# Fitting a nanobody to a gntR-type helix-turn-helix domain

How can a binder cover greasy side chains while satisfying the charged groups right beside them? That is the problem posed by this site on an HTH gntR-type domain-containing protein from Mycoplasmatota. The structures and binding changes described here are a computer model's predictions, not experimental observations.

Target: MRIKSHIEHLIHAGAFLEGEALPSVRKIALDMGVNPNTVMKSYQSLERDGLIEIIPKKGAFVKSFQSINHPKLKELDSIINQLKLDYSSDDIIKYIQSLLGGNKK

Starting nanobody: QVQLVESGGGLVQAGGSLRLSCAASGYTLSNYDMGWFRQAPGKEREGVAAMYTRGGLTLYADSVKGRFTISRDKGKNTVYLQMDSLKPEDTATYYCAASRGESLRSSGAQWGQGTQVTVSS

Here is the predicted structure of the unmutated complex.
Amino acid sequence: MRIKSHIEHLIHAGAFLEGEALPSVRKIALDMGVNPNTVMKSYQSLERDGLIEIIPKKGAFVKSFQSINHPKLKELDSIINQLKLDYSSDDIIKYIQSLLGGNKK
Amino acid sequence: QVQLVESGGGLVQAGGSLRLSCAASGYTLSNYDMGWFRQAPGKEREGVAAMYTRGGLTLYADSVKGRFTISRDKGKNTVYLQMDSLKPEDTATYYCAASRGESLRSSGAQWGQGTQVTVSS
């Protein structure tokens, strides 16, 4: 399905972050004049592939980019787990946000 | 409130190209879902292309896929529709639409006045 492949590409490219909601099935169907079941089948296929989670009555949400299998992300996982032994998650988040904000050019 | 003005329509021969523009008066197009719609005489208005804020997702009607491209200009609050390989069937009034989370077809969506595209054989 063409909707599926486009969203899959965007997820892998990092265009969706941290549990970001996808546009609702109903919104896409109305906007583009397509059958809602076609959009839903695309979302269900993405969920089957582990890229999103469909939560009844709440929507469809992108799983974290941690599901992306990149060697540097695996190294980061290890480092984060070591840091969690000594620091709270909030502290680690603040430090990382500082690094990303300071390196944003 | 966002105000939308379309431009770039005109008469073009089949196989030709046009670039439609939709200028917004708002400062942040990234907060709006954007779309292009078209209506030929005697027909219902149909969705042509949409660009969603969530993930930058773009979708196209099957009739224009591979020929039309929706894009935006980061610096000018402008959304474009590049139309290549135009066919007489593409003849219509083209409308730009913007909304903040509701359907682009909803009563809360903002619409431009339209620009005419005529494709001659």
């Amino acid at each position: 399905m063409r909707i599926k492949s486009h969203i899959e590409h965007l997820i892998h490219a990092g265009a969706f972050l941290e549990g970001e909601a996808l546009p609702s099935v109903r919104k896409i169907a109305l906007d583009m004049g397509v059958n809602p079941n076609t959009v839903m089948k695309s979302y269900q296929s993405l969920e089957r592939d582990g890229l999103i989670e469909i939560i009844p009555k709440k929507g469809a949400f992108v799983k974290s980019f941690q599901s992306i299998n990149h060697p540097k992300l695996k190294e980061l996982d290890s480092i984060i787990n070591q840091l969690k032994l000594d620091y709270s998650s909030d502290d680690i988040i603040k430090y990382i946000q500082s690094l990303l904000g300071g390196n944003k050019k | 409130q966002v105000q939308l003005v379309e431009s770039g329509g005109g008469l073009v021969q089949a196989g030709g190209s046009l670039r439609l523009s939709c200028a917004a008066s708002g400062y942040t197009l990234s907060n709006y879902d954007m779309g292009w719609f078209r209506q030929a005489p005697g027909k219902e208005r149909e969705g042509v292309a949409a660009m969603y804020t969530r993930g930058g997702l773009t979708l196209y009607a099957d009739s224009v896929k591979g020929r039309f491209t929706i894009s935006r200009d980061k610096g000018k609050n402008t959304v474009y529709l590049q139309m290549d390989s135009l066919k007489p069937e593409d003849t219509a009034t083209y409308y730009c639409a913007a909304s903040r989370g509701e359907s682009l077809r909803s009563s809360g969506a903002q619409w431009g006045q339209g620009t005419q595209v005529t494709v001659s054989s």

Numbering is sequential along each chain, with no antibody scheme.

The target offers a hydrophobic patch (I7, L10, P23, I28, M32), bordered by H6, K27 and D31. The binder covers it with Y52, L57 and L59 of CDR2, while its CDR3 hydrogen-bonds to the helix carrying K27 and D31. Each step alters the binder, beginning from the best design so far, which at first is the starting sequence.

## Y52→L/L59→F

With Y52→L/L59→F, the design is far less likely to bind, by the model. Y52 lies against target P23, K27, I28 and D31 and hydrogen-bonds to D31, while L59 covers I28 and M32. Leucine cannot make that bond, and phenylalanine adds bulk. The variant has no reliable placement, so these reasons are inferences.

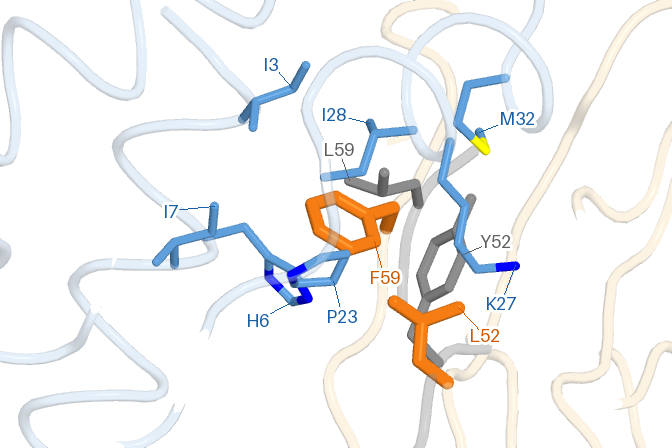
Y52→L/L59→F near target P23, K27, I28 and M32, with old side chains gray, new ones orange and target residues blue. The close-ups each come from a single predicted structure, whose polar contacts are dashed; a bond that most other predictions lack is treated as absent in the text.

## Y52→M/S103→L

The model rates Y52→M/S103→L much less likely to bind. Y52 and CDR3's S103 both hydrogen-bond to target D31, and S103 also touches L30. The new side chains are greasy and have no hydroxyl, which may leave the carboxylate short of partners.

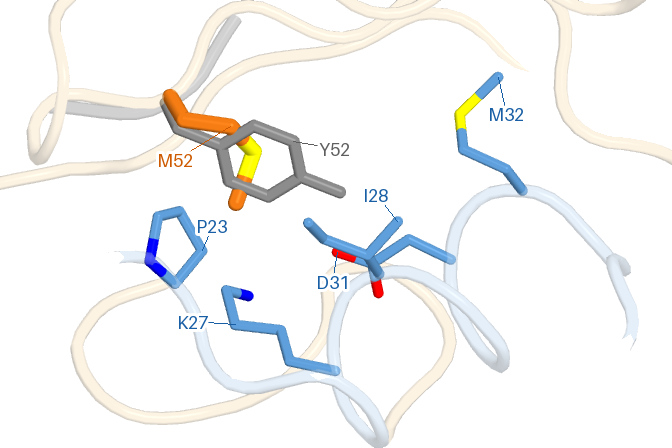
Y52→M, overlaid on the earlier pose, near target P23, K27, I28 and D31.

## L57→N/S103→R

L57→N/S103→R sharply lowers the predicted chance of binding. L57 nestles among target H6, I7, L10 and P23, a mostly oily setting for asparagine's amide. Arginine complements D31 in charge but may be too long to replace serine. No dependable pose emerges to test either idea.

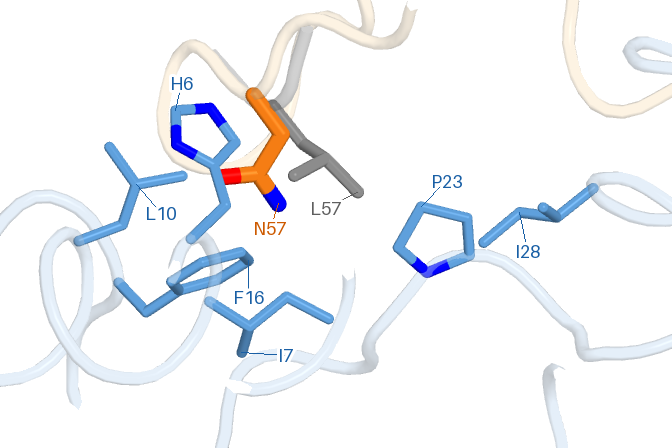
L57→N, overlaid on the earlier pose, near target H6, I7, L10 and P23.

## R54→P/L59→P

R54→P/L59→P makes the design far more likely to bind, by the model. In CDR2, R54 rested on target A21 and P23, whereas P54 meets E20. P59 keeps leucine's contact with M32 but gives up I28. Elsewhere, binder R105 now touches target D31 and hydrogen-bonds to its backbone. L57 leaves L10, S103 leaves L30, and E102 loses its backbone bond to K27.

These exchanges do not obviously explain so large a gain. Proline restricts the backbone, so the pair may hold CDR2 in a suitable shape, though neither can be credited alone. Both changes are carried forward.

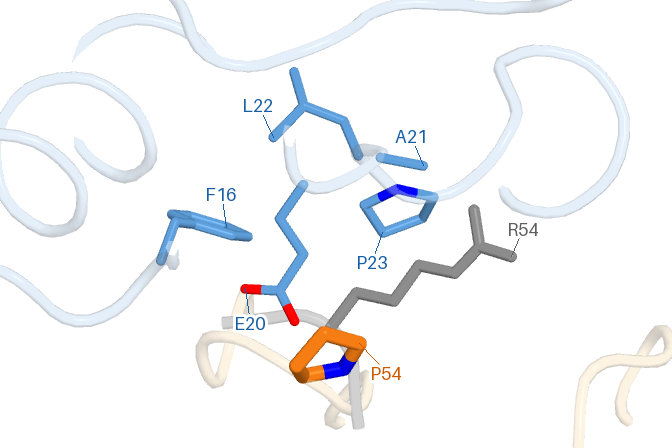
R54→P beside target E20, A21 and P23.

## Y52→W/P59→V

Binding becomes much less likely in the model with Y52→W/P59→V. Tryptophan is aromatic and can donate a hydrogen bond, but its size and geometry may not fit tyrosine's place beside target I28 and D31. Valine could still cover M32, yet lacks proline's backbone constraint. The prolines at 54 and 59 stay.

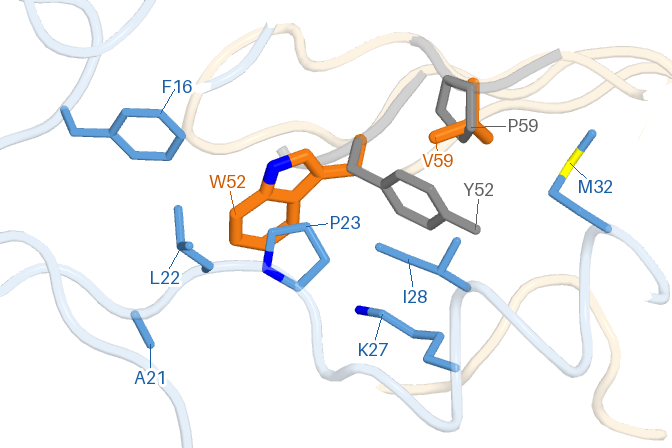
Y52→W/P59→V, overlaid on the earlier pose, near target P23, K27, I28 and M32.

## T58→N/L104→H

For T58→N/L104→H, the predicted likelihood of binding falls steeply. CDR2's T58 now touches target H6 and hydrogen-bonds to it through both backbone and side chain. CDR3's L104 rests against D31 and bonds to it through its backbone. Backbone bonds can survive substitution in principle, but the model cannot place this variant, suggesting that side-chain shape matters at one or both positions.

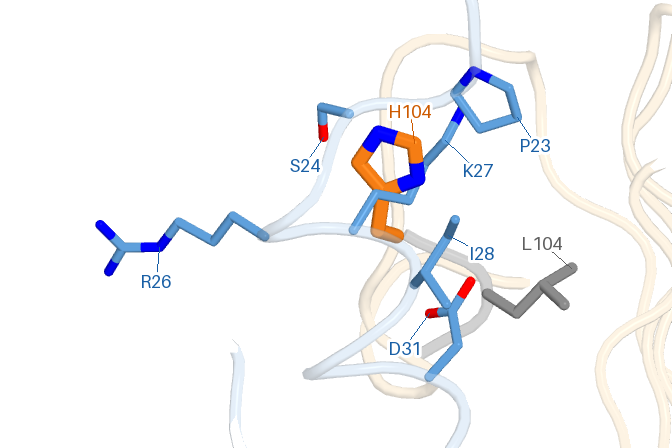
L104→H, overlaid on the earlier pose, near target K27, I28 and D31.

## P59→R/L104→F

The P59→R/L104→F variant is far less likely to bind, by the model. A long, charged side chain replaces the compact ring against target M32, and a bulky aromatic replaces leucine at D31. Either could disturb the fit, and the predicted pose is too uncertain to say which.

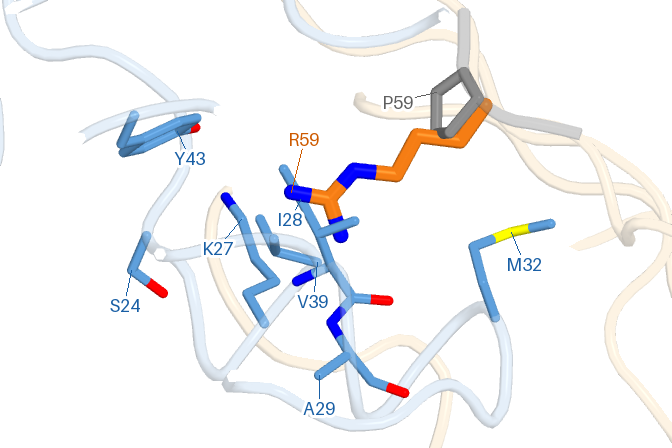
P59→R, overlaid on the earlier pose, near target K27, I28 and M32.

## M34→V/P54→R

M34→V/P54→R brings a large drop in the modelled chance of binding. M34, in CDR1, has no steady target contact, so any effect of valine is probably on the nanobody's own core. Restoring arginine at 54 might seem to suit target E20, which P54 touches, but no trustworthy pose appears to support that pairing.

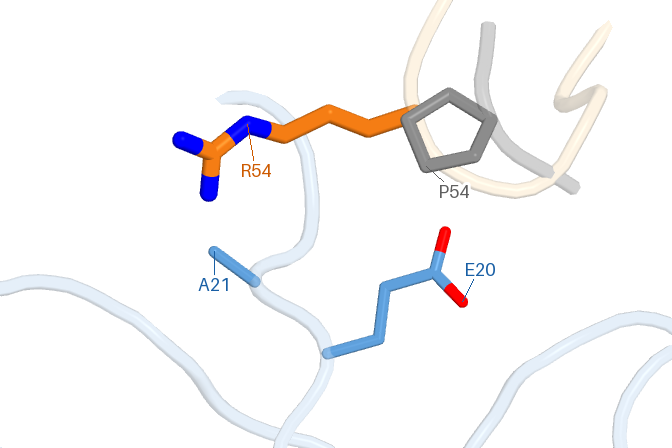
P54→R beside target E20 and A21.

## G56→N/L104→F

By the model, G56→N/L104→F is much less likely to bind. This variant does have a defined pose. In CDR2, N56 only grazes target H6 and L10, as glycine did, and F104 keeps leucine's contact and backbone bond with D31. Binder Y52 gains contact with D31 and L57 with L10, while R105 loses its hold on D31.

So mixed a picture does not explain the size of the drop. One possibility is that the turn needs glycine's backbone freedom.

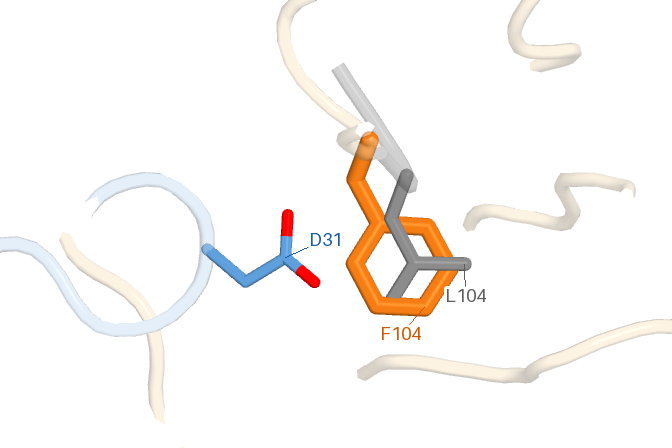
L104→F beside target D31.

## Y52→Q/L57→F

Y52→Q/L57→F leaves the design far less likely to bind in the model. Glutamine could hydrogen-bond to target D31, but offers no ring to cover P23, K27 and I28. Phenylalanine remains hydrophobic, yet may crowd leucine's space among H6, I7 and P23.

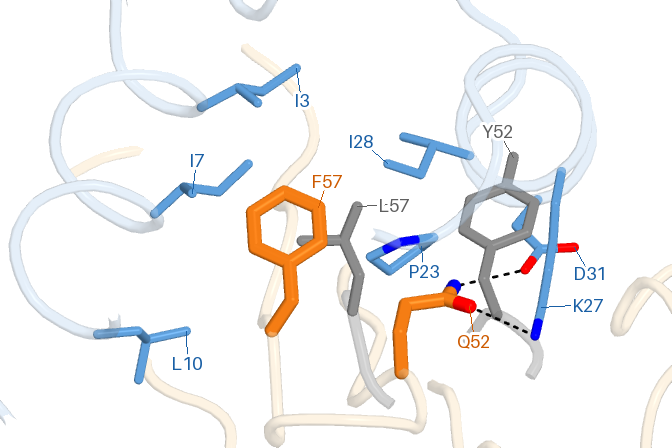
Y52→Q/L57→F near target I7, P23, K27, I28 and D31.

## P54→R/L57→T

Predicted binding is much less likely with P54→R/L57→T. Threonine is shorter and more polar than leucine, and probably covers target I7 and P23 less well. Arginine again displaces the proline beside E20. Both reversions at 54 fare badly, which fits a role for proline, but each comes with a second change.

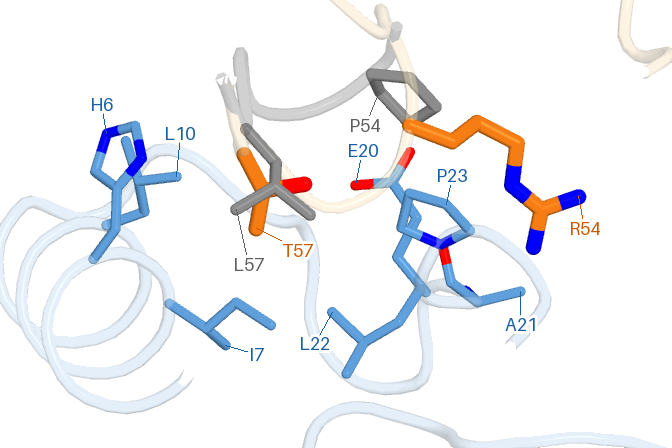
P54→R/L57→T, overlaid on the earlier pose, near target H6, I7, E20 and P23.

## D33→S/S103→D

The model gives D33→S/S103→D a far lower chance of binding. D33, in CDR1, forms a salt bridge with target K27 that neutral serine cannot make. At 103, a hydrogen-bond donor to target D31 becomes another negative charge. Lost attraction and added repulsion are both plausible causes.

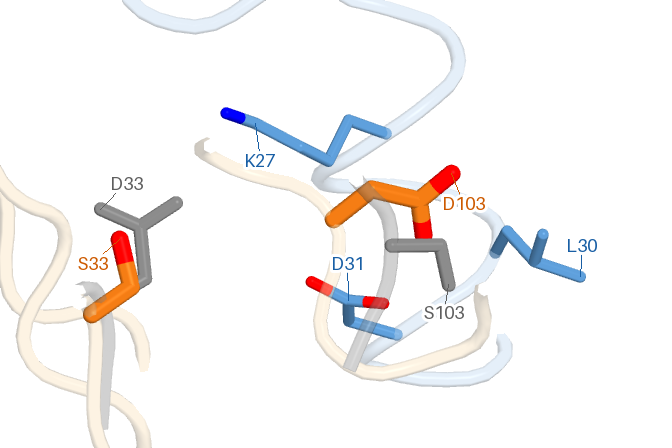
D33→S/S103→D, overlaid on the earlier pose, near target K27, L30 and D31.

## Y52→F/L57→I

With Y52→F/L57→I, the design is much less likely to bind, the model predicts. Phenylalanine keeps the ring but lacks the hydroxyl that bonds to target D31. Isoleucine branches closer to the backbone than leucine, altering the surface offered to H6, I7 and P23. Even this conservative pair leaves the pose unresolved, suggesting a precise requirement at one position or both.

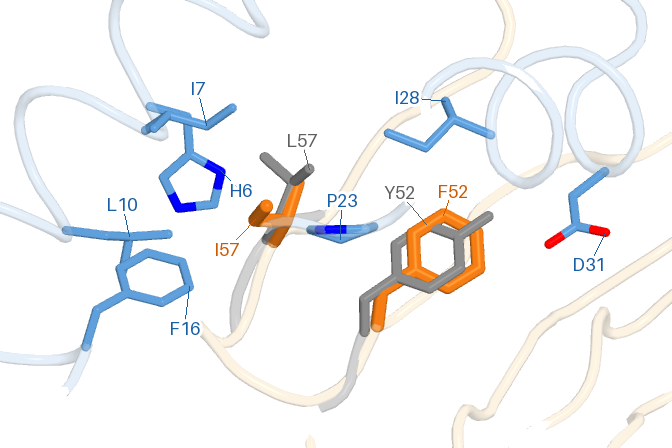
Y52→F/L57→I, overlaid on the earlier pose, near target H6, I7, P23 and D31.

## G55→S/L104→F

G55→S/L104→F greatly reduces the modelled likelihood of binding. G55, in CDR2, just brushes target L10, A15 and F16, and even a small side chain might crowd them or strain the turn. Phenylalanine again replaces leucine at target D31. Every variant carrying F104 fares poorly, although it is never tested alone.

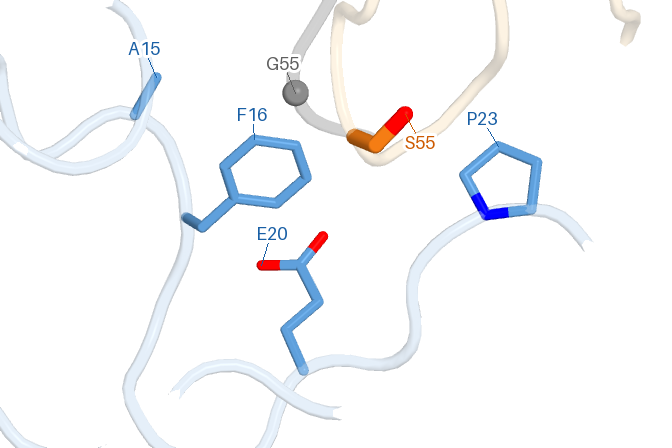
G55→S near target A15, F16, E20 and P23.

## G55→R/L57→G

Binding is far less likely, by the model, after G55→R/L57→G. Arginine brings bulk and charge to the mostly nonpolar edge formed by target L10, A15 and F16. Glycine at 57 removes the side chain that covers H6, I7 and P23. The model finds no convincing arrangement for the pair.

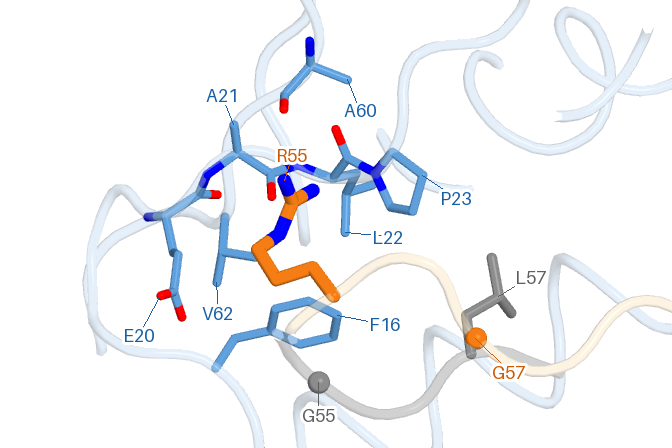
G55→R/L57→G, overlaid on the earlier pose, near target F16, E20 and P23.

## E102→D/R105→K

E102→D/R105→K makes the design more likely to bind, by the model. Both CDR3 changes keep their charge while trimming the side chain. D102, like glutamate, only skims target K27. K105 retains the hydrogen bond to the backbone of L30 but gives up arginine's contacts with D31. The contacts at these positions do not explain the gain, and neither change is isolated. Both are kept.

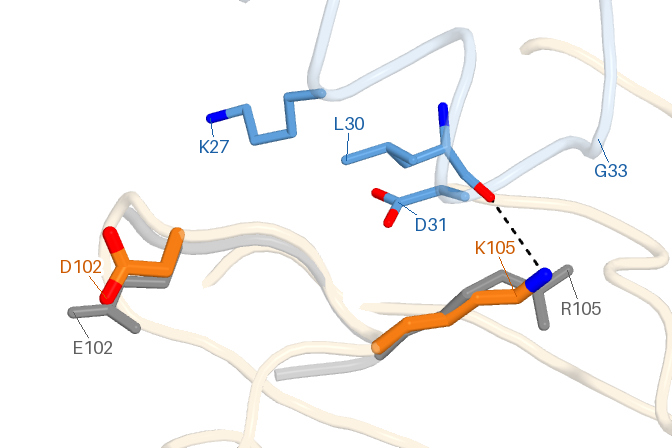
E102→D/R105→K near target K27, L30 and D31.

## The resulting design

The best design overall carries R54→P/L59→P/E102→D/R105→K. It is far more likely to bind than the start, by the model, and its interface is predicted with confidence. In it, binder L57 also reaches target I3, framework K65 touches R2, and the backbone of G101 bonds to K27.

Final nanobody: QVQLVESGGGLVQAGGSLRLSCAASGYTLSNYDMGWFRQAPGKEREGVAAMYTPGGLTPYADSVKGRFTISRDKGKNTVYLQMDSLKPEDTATYYCAASRGDSLKSSGAQWGQGTQVTVSS

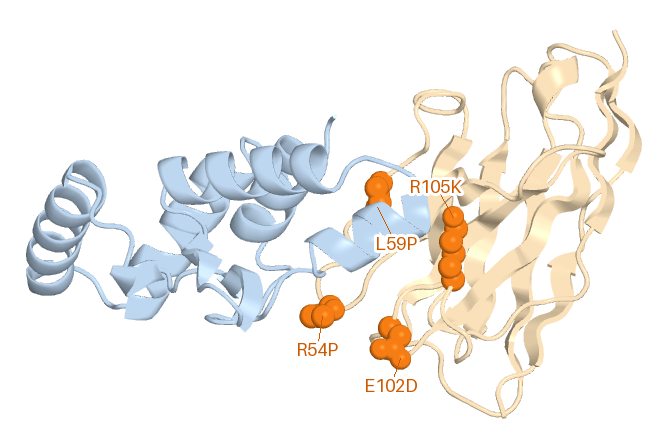
The final complex, with the target pale blue, the binder pale orange and the changed side chains as orange spheres.

## What this target wants

The predictions favor a hydrophobic CDR2 surface bordered by well-placed polar groups. At binder position 52 they favor tyrosine, with its ring over target P23, K27 and I28 and its hydroxyl at D31. Position 57 suits leucine against I3, H6, I7 and P23, and 58 suits threonine bonded to H6. Prolines at 54 and 59 are favored as a pair, with glycines retained at 55 and 56.

Around the charged helix, the model favors an acid at binder position 33 for target K27, and a small donor at 103 with leucine at 104 for D31. Aspartate at 102 with lysine at 105 is preferred to the larger original pair.

The predictions argue against removing D31's hydrogen-bond donors or placing an acid against it, reshaping L57, adding side chains at the glycines, or putting a ring at 104. Because the changes all come in pairs, these warnings apply most firmly to the combinations tried.